Client: The target is the sulfurtransferase complex subunit TusB from Shewanella, and the starting binder is an antibody Fv. Which surface of the target does the binder cover?
Target sequence: MNVLHHISTSTNQDNALAVCLAYVQQDDTIVLSGDAVYPLAQGLQQHDYLHQYSVKLIENDVVARGLSEHYQNHQLISYDEFVSLTLVHKKVISW
Starting heavy chain (HC) and light chain (LC): VH: QVQLQESGPGLVAPSQSLSITCTVSGFSLTSYYVNWVRQPPGKGLEWLGMISTSGRTYYNSALKSRLSISKDNSKSQVFLKMNSLHTDDTARYYCARVLLDALDYWGQGTTLTVSS VL: DIVLTQSPASLSASVGETVTITCRASGNAQNELAWYQQKQGKSPQLLVYYADKLADGVPSRFSGSGSGTQYSLKINSLQPEDFGSYYCQHDLYNKLTFGGGTKLEIK

Consultant: It covers two helical stretches, roughly H51 to S68 and D80 to V88, and the loop from Q72 to S78 between them. E59, D80 and E81 make the surface acidic, K56 adds one positive charge, and L76, I77, L85 and V88 offer greasy patches. HC loops H1 and H2 gather around E59, H3 lies along E81 to V88, and the light chain covers H51 to S54 and N73 to L76. Numbering runs sequentially along each chain; binder residues carry HC or LC, and bare ones are the target's. Nothing here is measured: the structures are computed, and every effect on binding is a model's prediction.

Client: Round one is HC S54D/L100F. S54 hydrogen-bonds E59 through both backbone and side chain, and L100 lies against S84, L85 and V88, with a backbone hydrogen bond to E81. Is it correct to say that this variant is predicted to outperform the baseline?

Consultant: Incorrect; it is predicted to fall far short, so the baseline stands. D54 keeps the backbone bond but brings a negative charge close to E59's, a likely source of repulsion. F100 still covers its greasy patch, though the backbone bond to E81 is gone. The two substitutions can't be separated here.

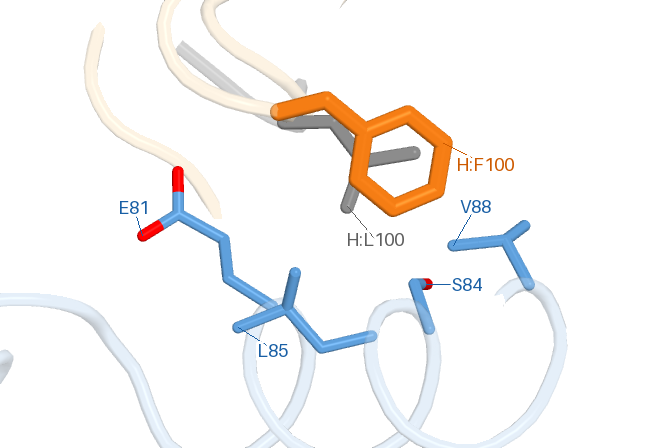
HC L100F beside target residues E81, S84, L85 and V88, with the old side chain in gray, the new one in orange and the target in blue. Only one of the repeated predictions is pictured each time, with dashes for its possible hydrogen bonds; the discussion ignores those that don't recur across predictions.

Client: Next, HC Y33L/Y58R on the same baseline. Y33 hydrogen-bonds E59 and the backbone of L76 and lies against E59, L76 and I77; Y58 only grazes L76. Is the target expected to be bound less tightly?

Consultant: Yes, plainly less tightly, by the prediction. R58 gains hydrogen bonds to N73 and the backbone of Q72, but L33 is left with slight contact to L76 and E81. Leucine has neither tyrosine's hydroxyl nor its aromatic ring, which probably costs more than the arginine brings. The baseline is unchanged.

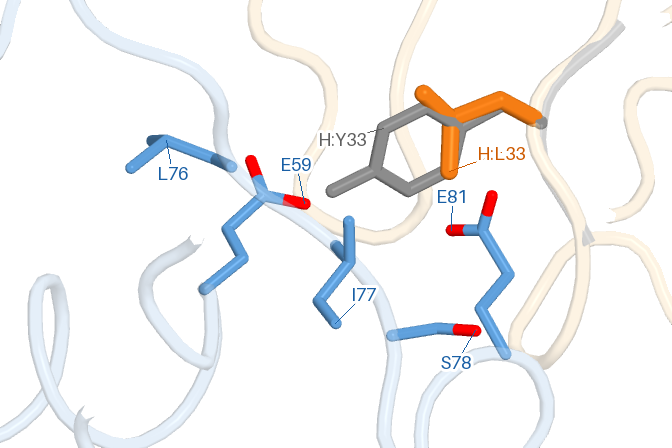
HC Y33L with target residues E59, L76, I77, S78 and E81.

Client: Round three is LC Q30F alone. Q30 hydrogen-bonds the backbone of Q52 and S54 and touches S54. Would the binder be predicted to bind better or worse?

Consultant: Worse, by a plain margin, so it is not kept. F30 spreads over Q52, Y53 and S54, but its side chain can't hydrogen-bond. Greasy contact seems a poor trade for polar contact here.

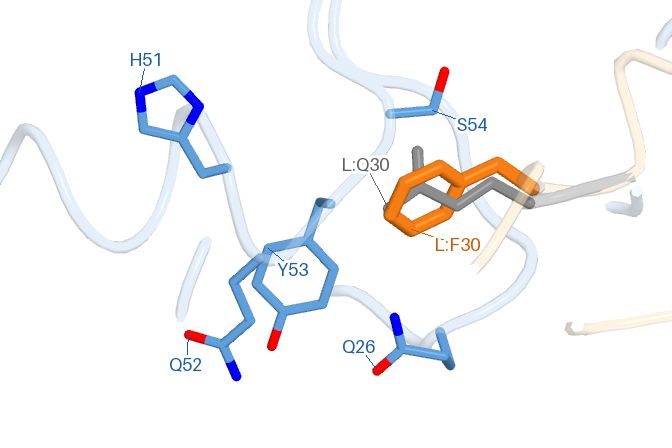
LC Q30F with target residues Q26, H51, Q52, Y53 and S54.

Client: Consider HC Y33S/R56S. Y33 has the contacts already described, and R56 rests on S68. Does the pair raise, lower or preserve predicted binding?

Consultant: It lowers it, by a large margin, and the baseline stays. S56 picks up a hydrogen bond to E59, but S33 reaches nothing on the target. Serine keeps a hydroxyl yet is probably too small to replace tyrosine. The backbone bonds from HC L100 and D101 to E81 disappear as well.

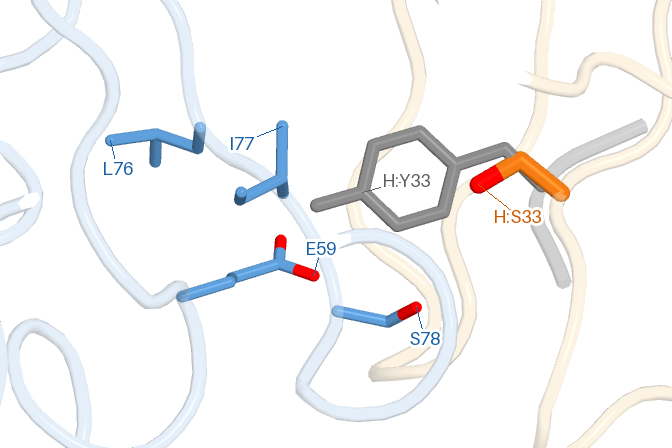
HC Y33S with target residues E59, L76, I77 and S78.

Client: Now LC D91P/L92F. D91 hydrogen-bonds Q75, and L92 just brushes it. Is it correct to say that this variant is predicted to outperform the baseline?

Consultant: Incorrect; it is predicted to do far worse and is dropped. Neither P91 nor F92 keeps a lasting contact, and LC Y93 loses its backbone bond to Q75. Those losses look modest for so large a drop, so the contacts don't fully explain it.

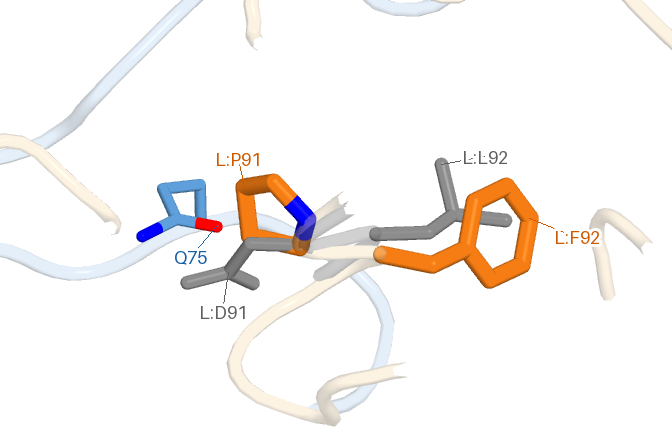
LC D91P/L92F with target residue Q75.

Client: Round six joins HC S31H to LC Y93H. S31 hydrogen-bonds D80 and, through its backbone, S78. Y93 touches H51, N73 and H74 and has a backbone bond to Q75. Is binding expected to be less tight?

Consultant: Yes, far less tight in the prediction, and the baseline holds. Yet H31 repeats the serine's contacts, and H93 loses only H51 while gaining a hydrogen bond to the backbone of N73. Some contacts of HC Y33 and S54 with L76 and E59 fade, but the contacts don't clearly account for the size of the drop.

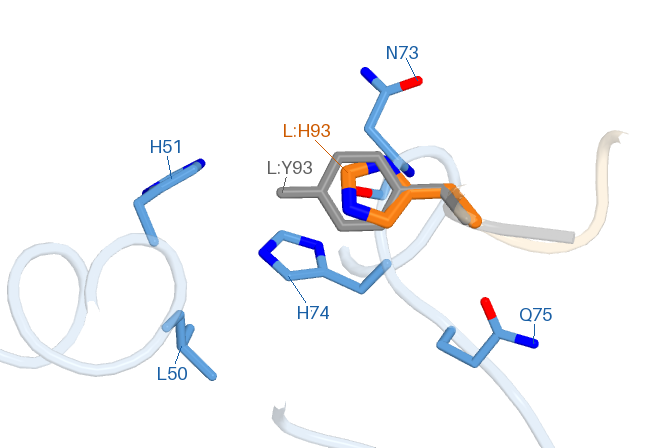
LC Y93H with target residues L50, H51, N73, H74 and Q75.

Client: Round seven is HC Y58R/LC E32K. Y58 grazes L76, while E32 hydrogen-bonds S54 and forms a salt bridge with K56. Would this be predicted to bind better or worse?

Consultant: Better, by a plain margin, and both substitutions join the baseline. R58 hydrogen-bonds N73 and the backbone of Q72, so its long polar side chain may be what helps. K32 gives up the salt bridge and only skims S54, K56 and Q75, so its contacts don't show a benefit. The pair shares the credit.

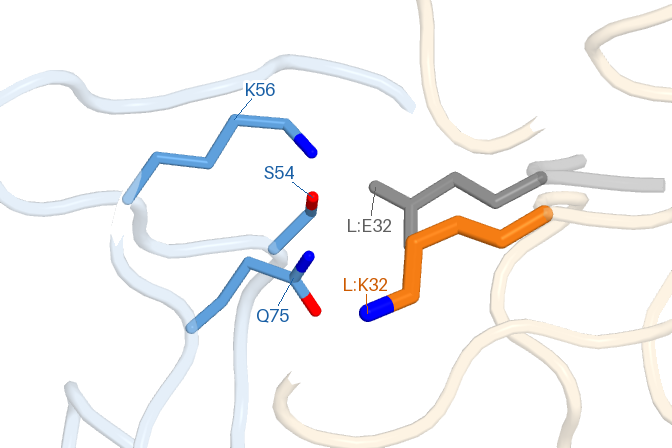
LC E32K with target residues S54, K56 and Q75.

Client: On that new baseline, consider HC L100E. L100 still covers S84, L85 and V88 and bonds E81 through its backbone. Does E100 raise, lower or preserve predicted binding?

Consultant: It lowers it, by a large margin, so L100 stays. E100 keeps the backbone bond but touches only L85 of the three. A charged side chain suits a greasy patch badly, and this substitution stands alone, so the predicted loss is its own.

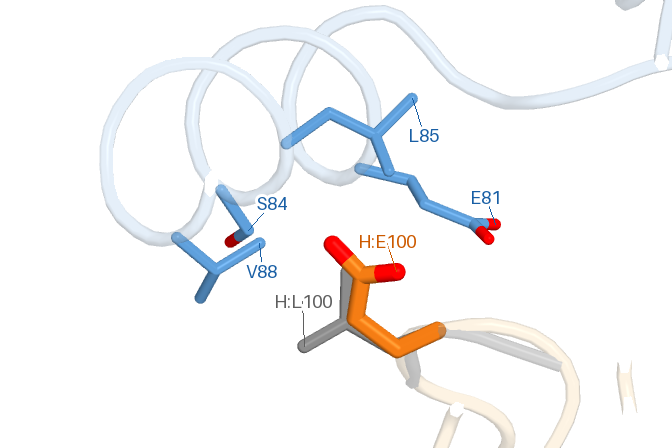
HC L100E with target residues E81, S84, L85 and V88.

Client: HC S31V/Y33N comes next. S31 bonds S78 and D80, and Y33 holds E59, L76 and I77. Is it correct that this variant is predicted to outperform the baseline?

Consultant: Incorrect; it is predicted to be far weaker, and the baseline stays. The model doesn't place the changed complex reliably, so no new contacts can be read. A plausible reason is the loss of tyrosine's aromatic bulk, but S31V may contribute.

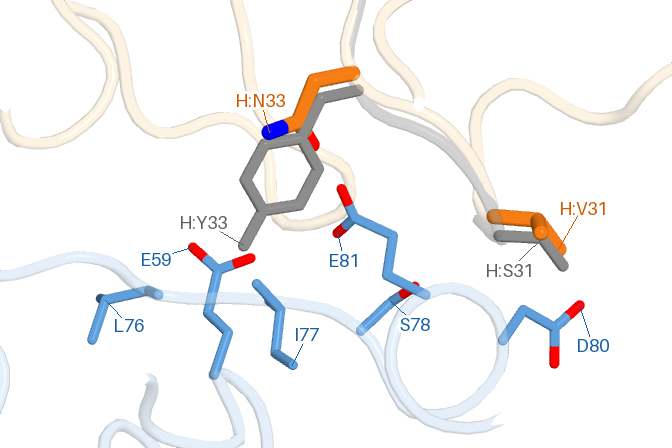
HC S31V/Y33N with target residues E59, L76, I77, S78, D80 and E81.

Client: And HC Y33L/T53Q? T53 hydrogen-bonds E59, as Y33 does. Is the target expected to be bound less tightly?

Consultant: Yes, much less tightly, as modelled, so neither is carried forward. L33 just skims E81, while Q53 touches E59 and S78 without the hydrogen bond. HC R56 even forms a salt bridge with E59, which evidently doesn't compensate in the prediction. Losing tyrosine's polar and aromatic contacts again fits, though T53Q may share the blame.

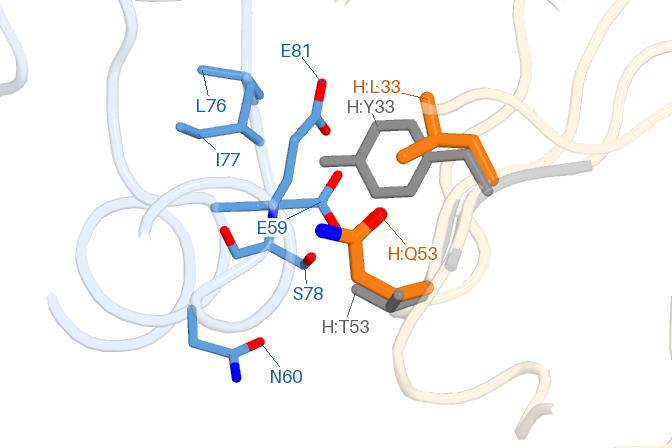
HC Y33L/T53Q with target residues E59, N60, L76, I77, S78 and E81.

Client: Round eleven is HC R56I alone. In the current baseline R56 leans on L76. Would the binder be predicted to bind better or worse?

Consultant: Better, by a plain margin, and I56 enters the baseline. I56 rests against E59, while neighbouring HC R58 shifts to hydrogen-bond the backbone of Y71 and H74 and lie along Q72. R56 makes no polar contact in the baseline, so removing its charge probably costs little.

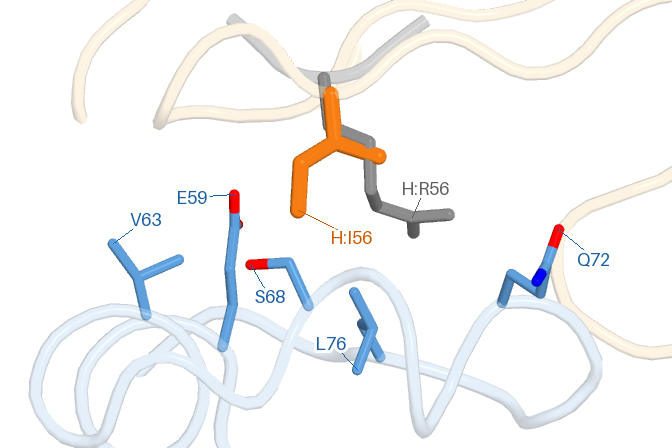
HC R56I with target residues E59, V63, S68, Q72 and L76.

Client: Consider LC Y93E. Y93 now hydrogen-bonds H51 and touches N73 and H74. Does the glutamate raise, lower or preserve predicted binding?

Consultant: It preserves it, with no clear difference, so the baseline remains. E93 loses the bond to H51 but still touches N73 and H74. That retained contact may be enough; an aromatic ring doesn't appear essential here.

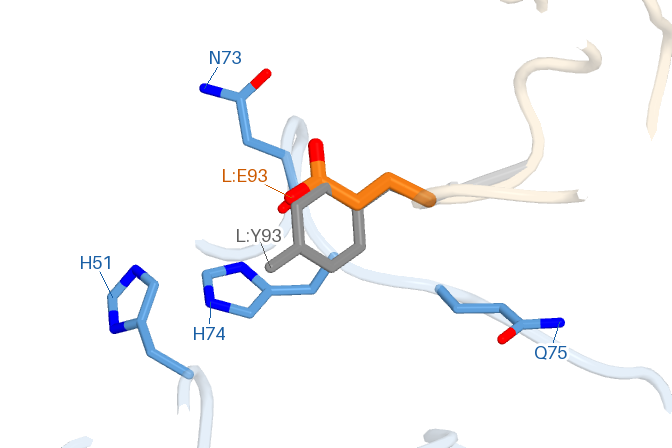
LC Y93E with target residues H51, N73, H74 and Q75.

Client: Then LC Y50F/Y93E, where Y50 lies on L85. Is it correct to say that the double variant is predicted to outperform the baseline?

Consultant: Incorrect; it is predicted to be on par, and the baseline is kept. F50 moves to a light touch on H89, and E93 behaves as before. Phenylalanine differs from tyrosine only by the hydroxyl, which seems dispensable at this position.

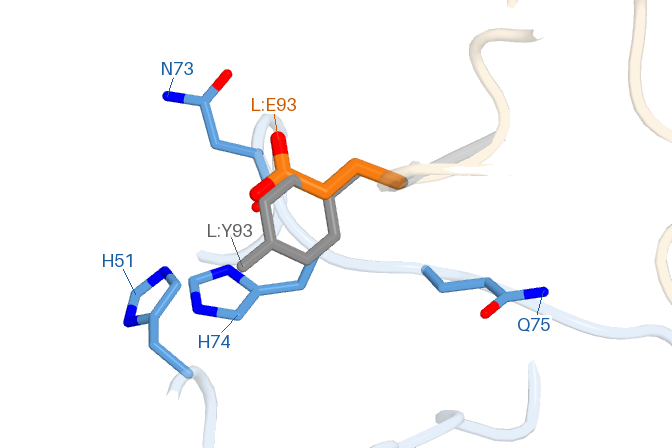
LC Y93E, from the Y50F/Y93E pair, with target residues H51, N73, H74 and Q75.

Client: Next is HC Y33V/R58I. Y33 holds E59, L76 and I77; R58 bonds the backbone of Y71 and H74 and lies against Q72 and L76. Is binding expected to be less tight?

Consultant: Yes, far less tight by the prediction, so both baseline residues stay. V33 only brushes E81, and I58 reaches nothing. Both replacements are smaller and can't hydrogen-bond through their side chains, a likely reason, but the pair doesn't show which loss matters more.

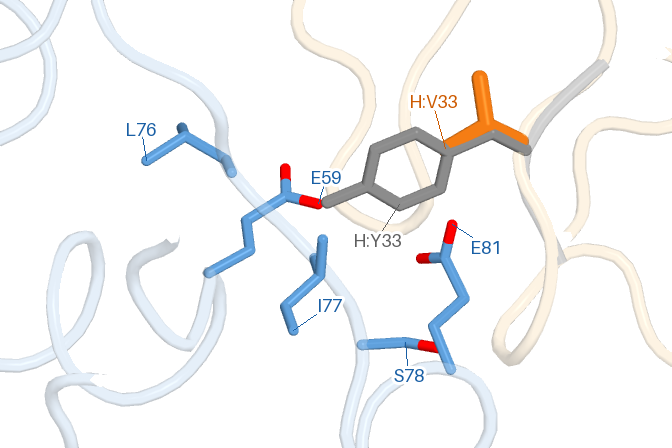
HC Y33V with target residues E59, L76, I77, S78 and E81.

Client: Round fifteen is HC S54Y/LC K32R. S54 bonds E59 through backbone and side chain, and K32 hydrogen-bonds Q75. Would this be predicted to bind better or worse?

Consultant: Neither; it should be similar, and the baseline stands. Y54 keeps the backbone bond, touches E59, N60 and V63, and hydrogen-bonds N60, which may offset the lost side-chain bond to E59. R32 keeps the positive charge and the bond to Q75, despite sitting near K56.

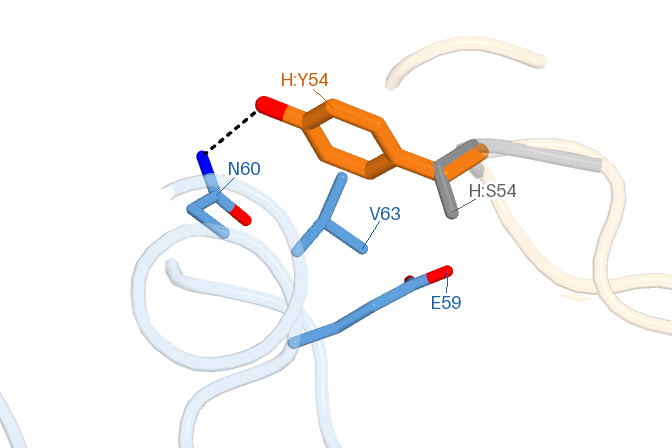
HC S54Y with target residues E59, N60 and V63.

Client: Consider HC D101E/LC D91N. D101 forms a salt bridge with K56 and hydrogen-bonds Q75, with E81's like charge nearby; D91 now only grazes Q75. Does the pair raise, lower or preserve predicted binding?

Consultant: It preserves it, and the baseline doesn't change. E101 keeps both the salt bridge and the bond to Q75, and N91 grazes Q75 as before. Keeping the negative charge at HC 101 is the likely reason.

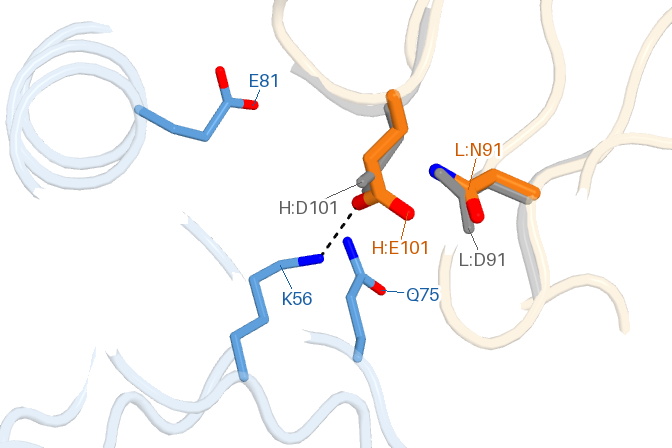
HC D101E/LC D91N with target residues K56, Q75 and E81.

Client: Last, HC S54V alone, against the same two S54 bonds to E59. Is it correct that this variant is predicted to outperform the baseline?

Consultant: Incorrect; it is predicted to perform on par, so S54 stays. V54 keeps only its contact with E59. HC Y33, S52 and T53 still hydrogen-bond E59, which may be why the loss is tolerated.

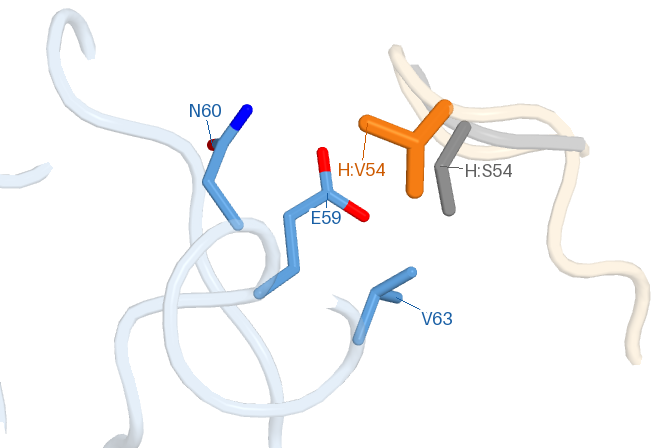
HC S54V with target residues E59, N60 and V63.

Client: So which design is the overall best?

Consultant: The baseline from round eleven: the start plus HC R56I/Y58R and LC E32K, predicted to bind better than the start.
Final heavy and light chains: VH: QVQLQESGPGLVAPSQSLSITCTVSGFSLTSYYVNWVRQPPGKGLEWLGMISTSGITRYNSALKSRLSISKDNSKSQVFLKMNSLHTDDTARYYCARVLLDALDYWGQGTTLTVSS VL: DIVLTQSPASLSASVGETVTITCRASGNAQNKLAWYQQKQGKSPQLLVYYADKLADGVPSRFSGSGSGTQYSLKINSLQPEDFGSYYCQHDLYNKLTFGGGTKLEIK

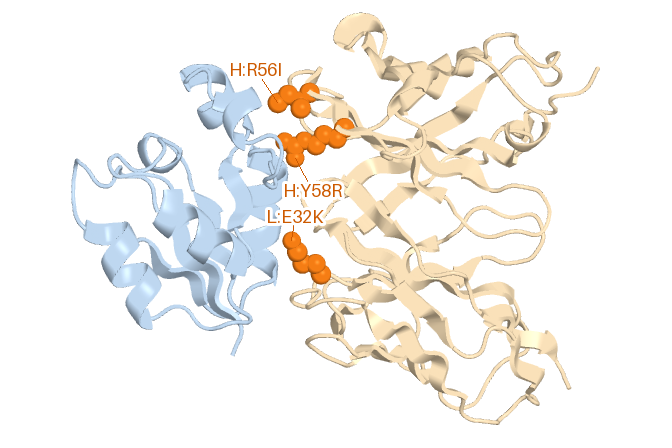
The whole final complex, target in pale blue and binder in pale orange, with the side chains that differ from the start, HC I56, HC R58 and LC K32, as orange spheres.

Client: What does this target want from a binder?

Consultant: The predictions favor a tyrosine at HC 33, joining E59 to L76 and I77. Leucine, serine, asparagine and valine all accompany predicted losses there, though always with a second substitution. HC 100 wants a greasy side chain against S84, L85 and V88; glutamate alone is predicted to be very costly, while phenylalanine is untested by itself. HC 101 favors an acid facing K56, whether aspartate or glutamate.

Around HC 58, a long polar side chain such as arginine suits the loop from Y71 to H74, with the caveat that it is never tested alone. HC 56 favors isoleucine over arginine, the clearest single gain predicted. LC 30 favors glutamine's polar contact with Q52 and S54 over phenylalanine.

Some positions are forgiving. HC 54 accepts serine, valine or, alongside LC K32R, tyrosine, but aspartate beside E59 looks unwise. LC 93 tolerates glutamate, LC 50 phenylalanine, and LC 32 either lysine or arginine. LC 91 tolerates asparagine, whereas proline there, paired with L92F, goes with a large predicted loss. Above all, avoid adding negative charge near E59 or on the greasy patch by L85, and avoid shrinking HC Y33.